Client: A phenylalanine on a helix of Streptomyces coenzyme PQQ synthesis protein D (PqqD) marks the site this nanobody faces.

The target is: MAFRLHRHVTAVTTDTGMVILDERTGGYFELNGTGSATLTALLNGASQEEAVHRLTAGTDATPAQAAADVNAFLADLARRGLGSLA

The starting nanobody is: QVQLVESGGGLVQAEGSLRLSCLVSGDVPSLDGIGWYRQAPGKQREFVARIGTLDLISYADSVRGRFTISKDNSKKTLYLQMGSLQPEDTAVYYCRLESGRTYWGQGTQVTVSS

The two are predicted to dock like this:
């Protein structure tokens, strides 16, 4: 499954990470570090397994912890109306 | 068993700064989803800022650029650095944690005088 931002949501890469704007609600979100790398990979078509692998490689997280974090992260984005799994 | 205790509120002049803290006690798996809300007299409680999983940070439009949310996982403490405070920021500020269920602190009063 691929993750997609909703039509009214724009992600912009910055020097330090990423900014996400919800043009419908005016919501403003910031990511840096591994969060911005994880979302960027998923939006560019990386599988959730690849995102987990990248997160595990870049942090002290175990594969199980990284998988839980990616799942919770995507659920959080979906709950906020920013995107969904297609 | 899970408790959130806010501190750092007080009286400050307009354009001043305050730093709020929220200490989380009890057994929680993480601070993911922790944030700040506020309630001015006669108003509904409103969202201020939140830190989600992988440090996804969001701010209410009215505080963006003036407030900074952060956390220290080792101290189980959430912070809100408030700058350029205005009388409209006067409210009771509440810490909120969403971890299986919703937990609220008792609140800390912030009063901004002109």
């Amino acid at each position: 499954m691929a993750f997609r931002l909703h039509r009214h949501v724009t992600a912009v890469t910055t020097d330090t990470g990423m900014v996400i704007l919800d043009e419908r609600t005016g919501g403003y979100f910031e990511l840096n570090g591994t969060g911005s790398a994880t979302l960027t990979a998923l939006l560019n078509g990386a599988s959730q397994e690849e995102a987990v692998h990248r997160l595990t490689a870049g942090t002290d997280a175990t594969p199980a912890q990284a998988a839980a974090d990616v799942n919770a992260f995507l659920a959080d984005l979906a709950r906020r109306g920013l995107g969904s799994l297609a | 068993q899970v408790q959130l205790v806010e501190s750092g509120g007080g009286l400050v002049q307009a354009e001043g700064s305050l730093r709020l803290s929220c200490l989380v006690s009890g057994d929680v798996p993480s601070l993911d989803g922790i944030g700040w809300y506020r309630q001015a007299p006669g108003k509904q409680r409103e969202f201020v800022a939140r830190i989600g999983t992988l440090d996804l940070i969001s701010y209410a439009d009215s505080v963006r650029g003036r407030f900074t949310i952060s956390k220290d996982n080792s101290k189980k403490t959430l912070y809100l650095q408030m700058g350029s405070l205005q009388p409209e920021d006067t409210a009771v500020y509440y810490c909120r944690l969403e971890s299986g269920r919703t937990y609220w602190g008792q609140g800390t009063q912030v009063t901004v005088s002109s």

How do they meet?

Consultant: Every structure and ranking here comes from computation, with no measured affinity behind it. Numbering is sequential along each chain, not by antibody convention. That phenylalanine, target F73, touches T53 and L54 in the binder's CDR2 loop. Binder L56 rests against target F29, L31 and L77.

Client: What do R50→K and Y59→W in CDR2 do?

Consultant: The variant ranks lower than the start. Binder R50 forms a salt bridge with target D76; the shorter lysine loses it while staying near the target's positive R79 and R80. That probably outweighs the gains: W59 lies against target Y28 and hydrogen-bonds to E30, and binder S58 hydrogen-bonds to target R80.

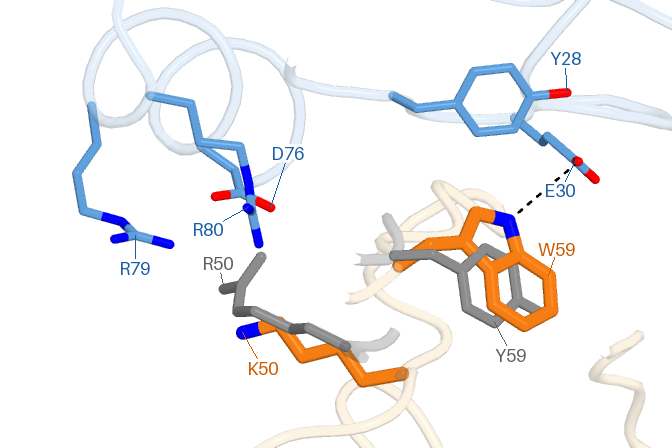
R50→K and Y59→W, with old side chains gray, new ones orange, and target Y28, E30, D76, R79 and R80 blue. Only one of the repeated predictions is pictured each time, with dashes for its possible hydrogen bonds; a bond that most other predictions lack is treated as absent in the text.

Client: And L54→R with I57→F?

Consultant: They rank far lower, with no reliable placement on the target. L54 sits among target G35, T38, L55, D69 and F73, a partly nonpolar pocket that may resist a buried charge. I57 pairs its backbone with target E30, and its replacement could also contribute.

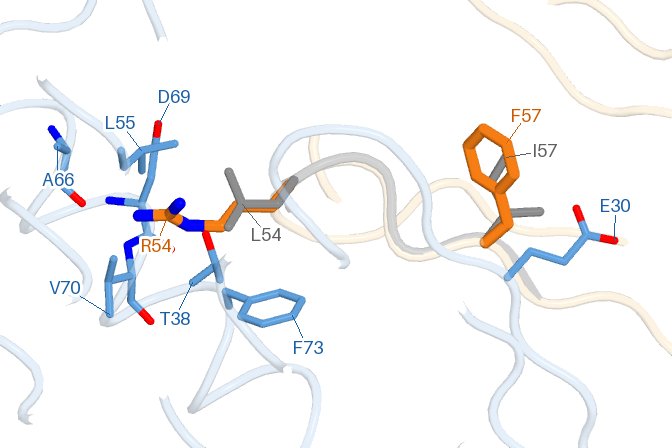
L54→R and I57→F on the earlier pose, near target E30, T38 and F73.

Client: How about I57→H and S58→W?

Consultant: This pair underperforms badly in silico, leaving the binding mode uncertain. The small S58 lies against target F29, so tryptophan might crowd the neighboring backbone pairing, though the two changes cannot be separated.

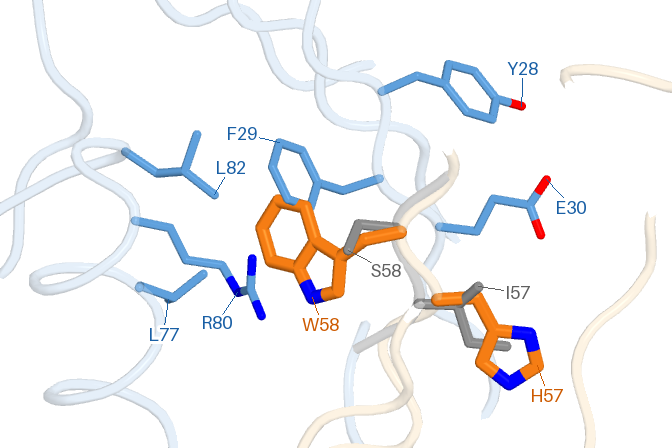
I57→H and S58→W on the earlier pose, near target F29, E30 and R80.

Client: What happens with R50→Y and L56→T?

Consultant: The ranking falls far lower, and no dependable complex emerges. Tyrosine cannot keep the salt bridge to target D76, and threonine offers less nonpolar surface to target F29, L31 and L77. Either loss could matter.

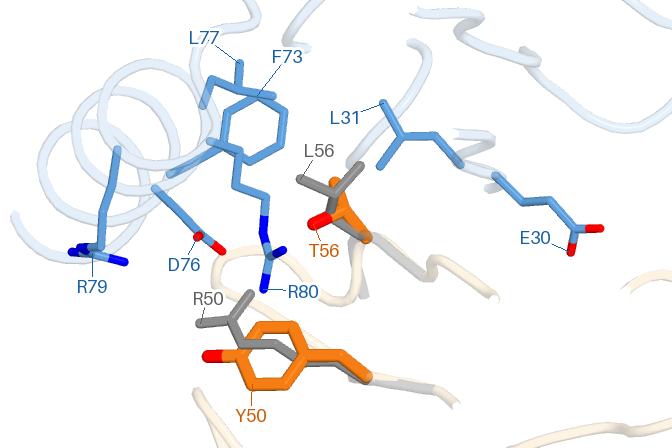
R50→Y and L56→T on the earlier pose, near target L31, D76 and L77.

Client: And I57→K with Y59→W?

Consultant: This outperforms the start in silico and becomes the running best. K57 keeps the hydrogen bond to target E30, which uses only backbone atoms. Where Y59 grazes target Y28 and E30, the broader tryptophan settles against both. That plausibly helps, but lysine may share the credit.

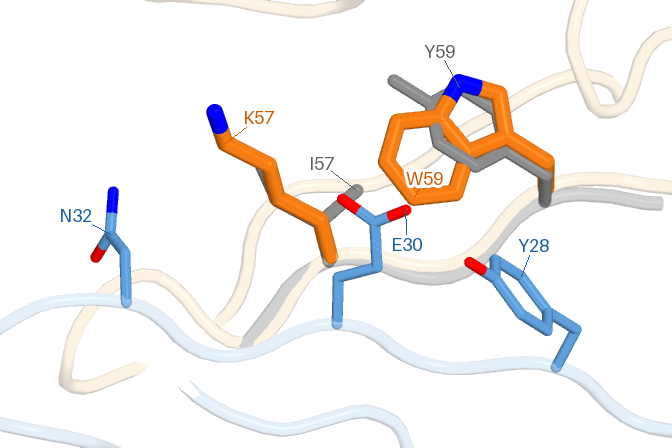
I57→K and Y59→W beside target Y28, E30 and N32.

Client: From there, what about L54→I and S58→A?

Consultant: They rank far below the running best, without a trustworthy pose. Isoleucine branches next to the backbone and may fit target G35, T38 and F73 less well than leucine. Alanine also removes a hydroxyl beside target F29.

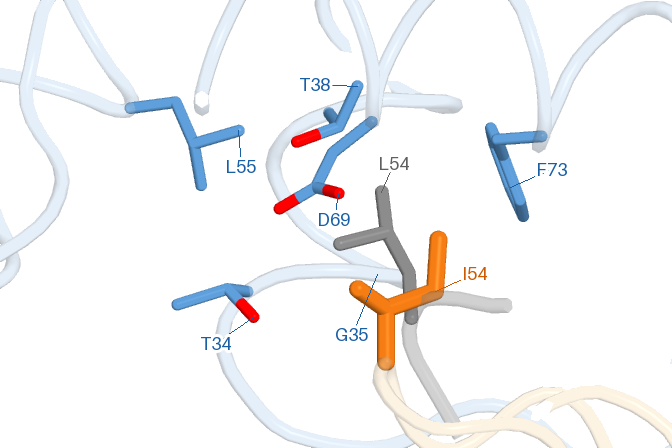
L54→I on the earlier pose, near target G35, T38 and F73.

Client: What does L56→P do alone?

Consultant: It underperforms heavily in silico, and the docking becomes unclear. Proline restricts the backbone and lacks leucine's reach toward target F29, L31 and L77, so both loop shape and packing may suffer.

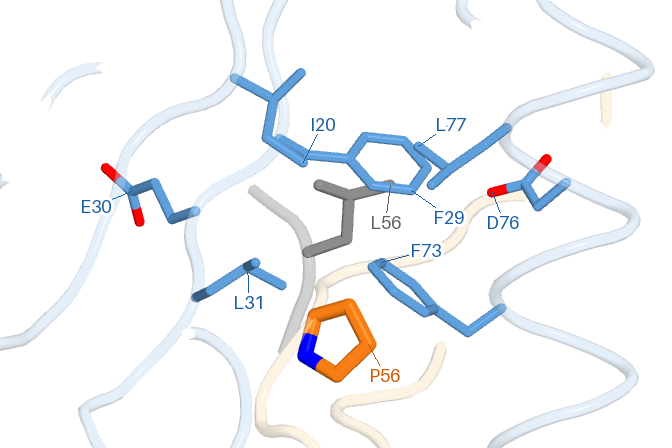
L56→P beside target F29, L31 and L77.

Client: And L54→F with L56→R?

Consultant: Together they rank far lower, with no convincing arrangement. Arginine brings charge to the hydrophobic patch that L56 covers, which could suffice to explain it. Phenylalanine's own effect remains unknown.

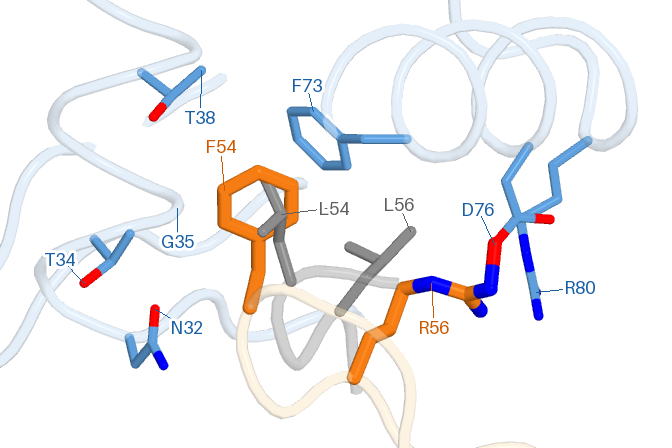
L54→F and L56→R beside target G35, F73, D76 and R80.

Client: How do T53→Q and L54→E fare?

Consultant: The variant ranks lower. Q53 trades contact with target D69 for D76, including a hydrogen bond involving backbone, and binder D55 gains contact with target N32. E54 still touches target G35 and F73 but loses T38. A carboxylate in that pocket is the likely cost.

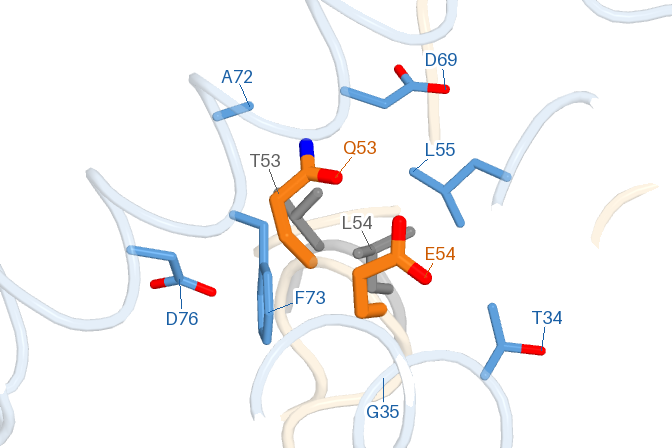
T53→Q and L54→E beside target G35, D69, F73 and D76.

Client: What about D55→H and W59→N?

Consultant: They underperform by a wide margin in silico, and the binder's position is unresolved. D55 only brushes target E30, L31 and N32, whereas W59 covers target Y28 and E30. Losing the large ring seems the simpler explanation, though histidine may contribute.

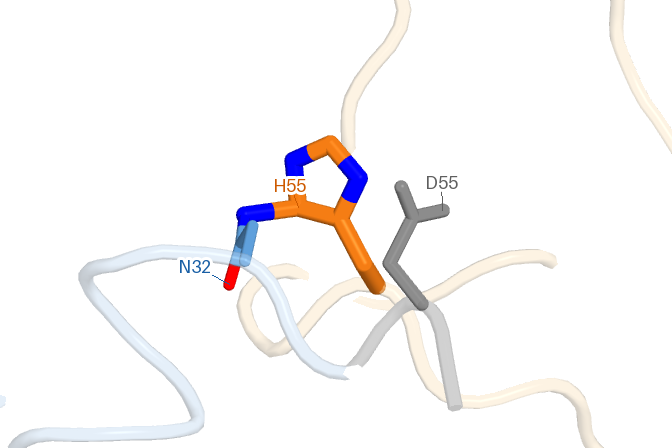
D55→H beside target N32.

Client: And L54→V by itself?

Consultant: It ranks far lower and yields no reliable pose. Valine is nonpolar too, but shorter, suggesting that contact with target G35, T38 and F73 depends on reach and shape.

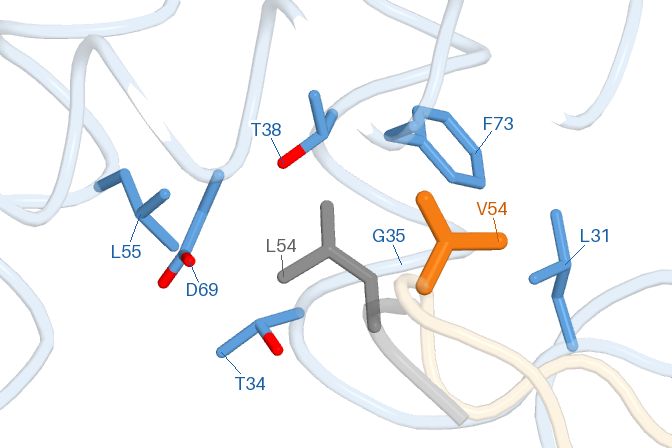
L54→V on the earlier pose, near target G35, T38 and F73.

Client: What if L54→V comes with D55→E?

Consultant: Again the result is far lower, with uncertain placement. Lengthening the acidic side chain near target N32 does not compensate for valine.

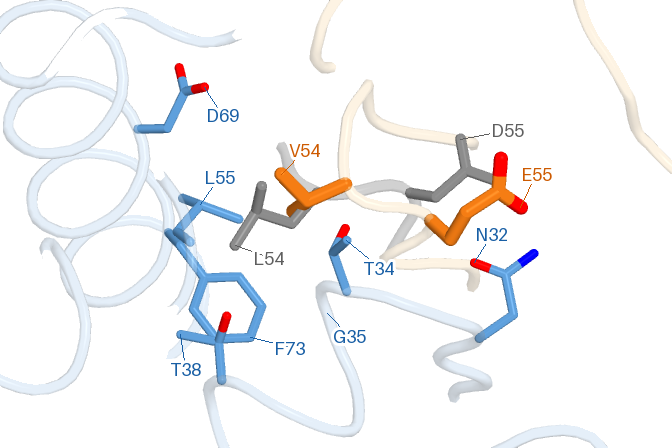
L54→V and D55→E on the earlier pose, near target N32, T38 and F73.

Client: How does L56→Q do?

Consultant: In silico it underperforms severely, giving no settled complex. Glutamine is close to leucine in size, so its polar amide is probably what suits target F29, L31 and L77 poorly.

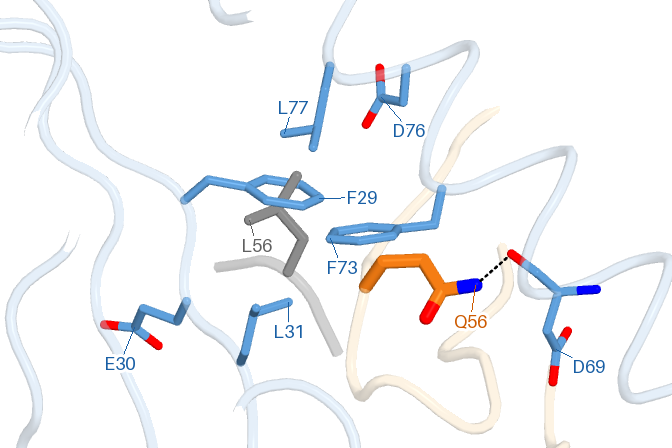
L56→Q beside target F29, L31 and L77.

Client: And L54→W?

Consultant: It ranks higher and becomes the running best. Tryptophan keeps leucine's contacts with target G35, T38 and F73 and extends to T34, L55, D69 and V70, while its backbone hydrogen-bonds to target N32. The large ring appears to fill the space between the helices more completely. Nearby, binder D55 gains target N32, binder L56 trades target F29 for D76, and binder T53 loses target A72.

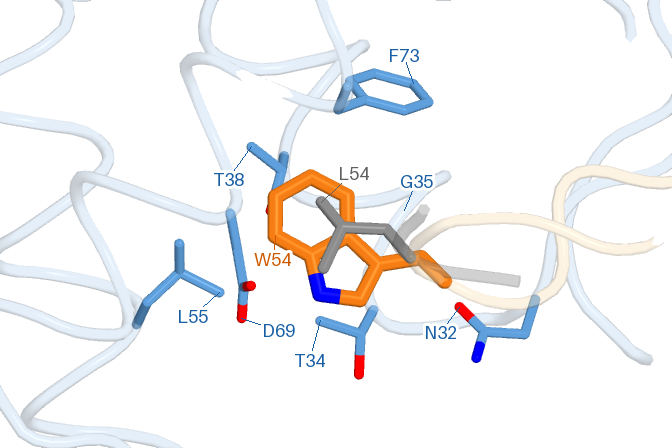
L54→W among target N32, T34, G35, T38, L55, D69 and F73.

Client: What about P29→S, in CDR1?

Consultant: It ranks about level, so the running best keeps proline. Neither residue makes lasting contact with the target, which fits the lack of effect.

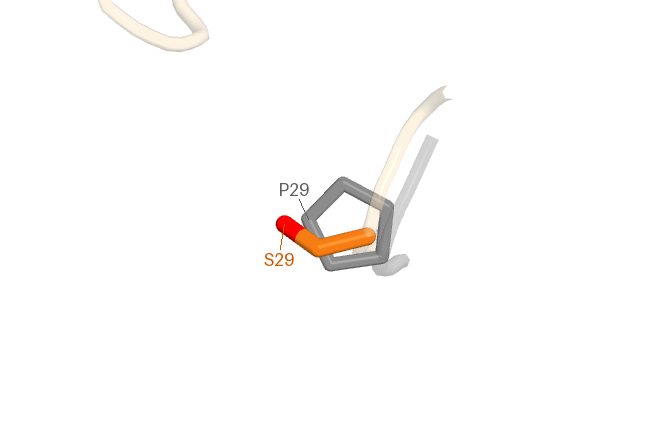
P29→S, with no target residue close enough to draw.

Client: And G52→A with T53→L, in CDR2?

Consultant: The pair outperforms the running best in silico and is carried forward. A52 just reaches target D76, where glycine has no steady contact. L53 keeps target D69 but loses F73. Binder L56 returns from target D76 to F29, and binder D32 no longer sits near the like-charged target D69. A subtle loop shift with less repulsion is possible, but the direct contacts don't explain the gain.

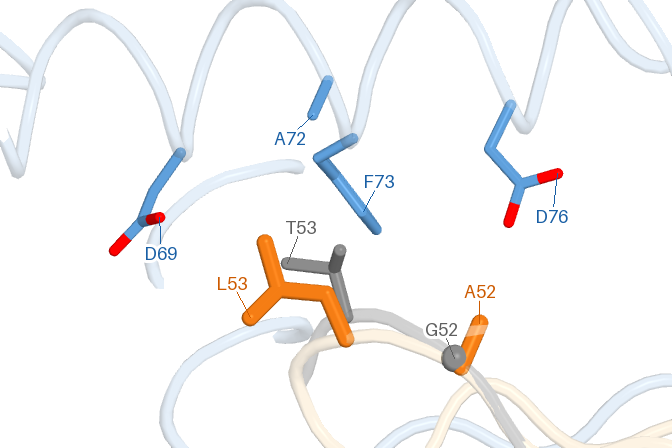
G52→A and T53→L beside target D69, A72, F73 and D76.

Client: What do W54→V and S58→E give?

Consultant: A far lower ranking. V54 keeps the backbone bond to target N32 and touches G35 and F73, but gives up target T34, T38, L55, D69 and V70. E58 stays against target F29 and adds a salt bridge to R80, apparently too little to offset the emptied pocket.

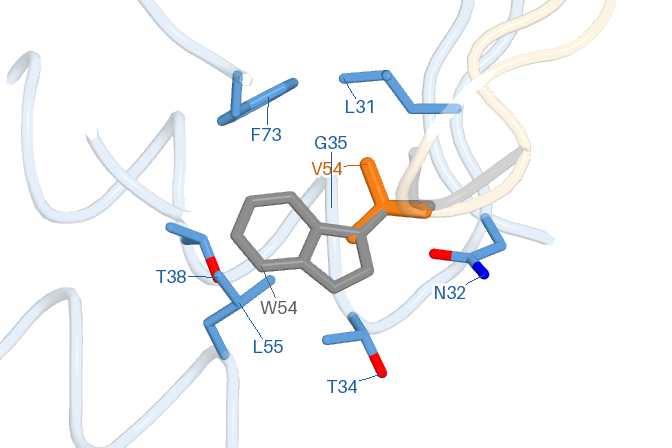
W54→V beside target N32, G35, T38 and F73.

Client: Which design is best overall?

Consultant: The one carrying G52→A, T53→L, L54→W, I57→K and Y59→W. It ranks far higher than the start, with a confidently predicted interface.

Its sequence is: QVQLVESGGGLVQAEGSLRLSCLVSGDVPSLDGIGWYRQAPGKQREFVARIALWDLKSWADSVRGRFTISKDNSKKTLYLQMGSLQPEDTAVYYCRLESGRTYWGQGTQVTVSS

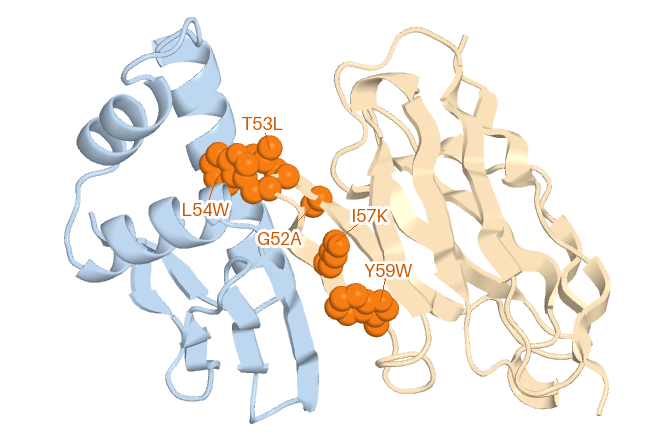
The whole final complex, with the target pale blue, the binder pale orange and side chains that differ from the start as orange spheres.

Client: So what does this target want from a binder?

Consultant: The predictions favor an interface carried by CDR2, with tryptophan at binder 54 filling the pocket beside target F73 and leucine at 56 covering target F29, L31 and L77. Backbone hydrogen bonds join binder 54 to target N32 and binder 57 to target E30. Around that core, they favor binder R50 for the salt bridge to target D76, a small S58 against target F29, and W59 over target Y28 and E30. Those preferences come only from paired changes, as does the support for binder A52, L53 and K57.

They disfavor valine at 54 and proline or glutamine at 56. With less certainty, they also argue against charge at either position, isoleucine at 54, threonine at 56, and giving up the pocket's packing in exchange for a salt bridge at the edge.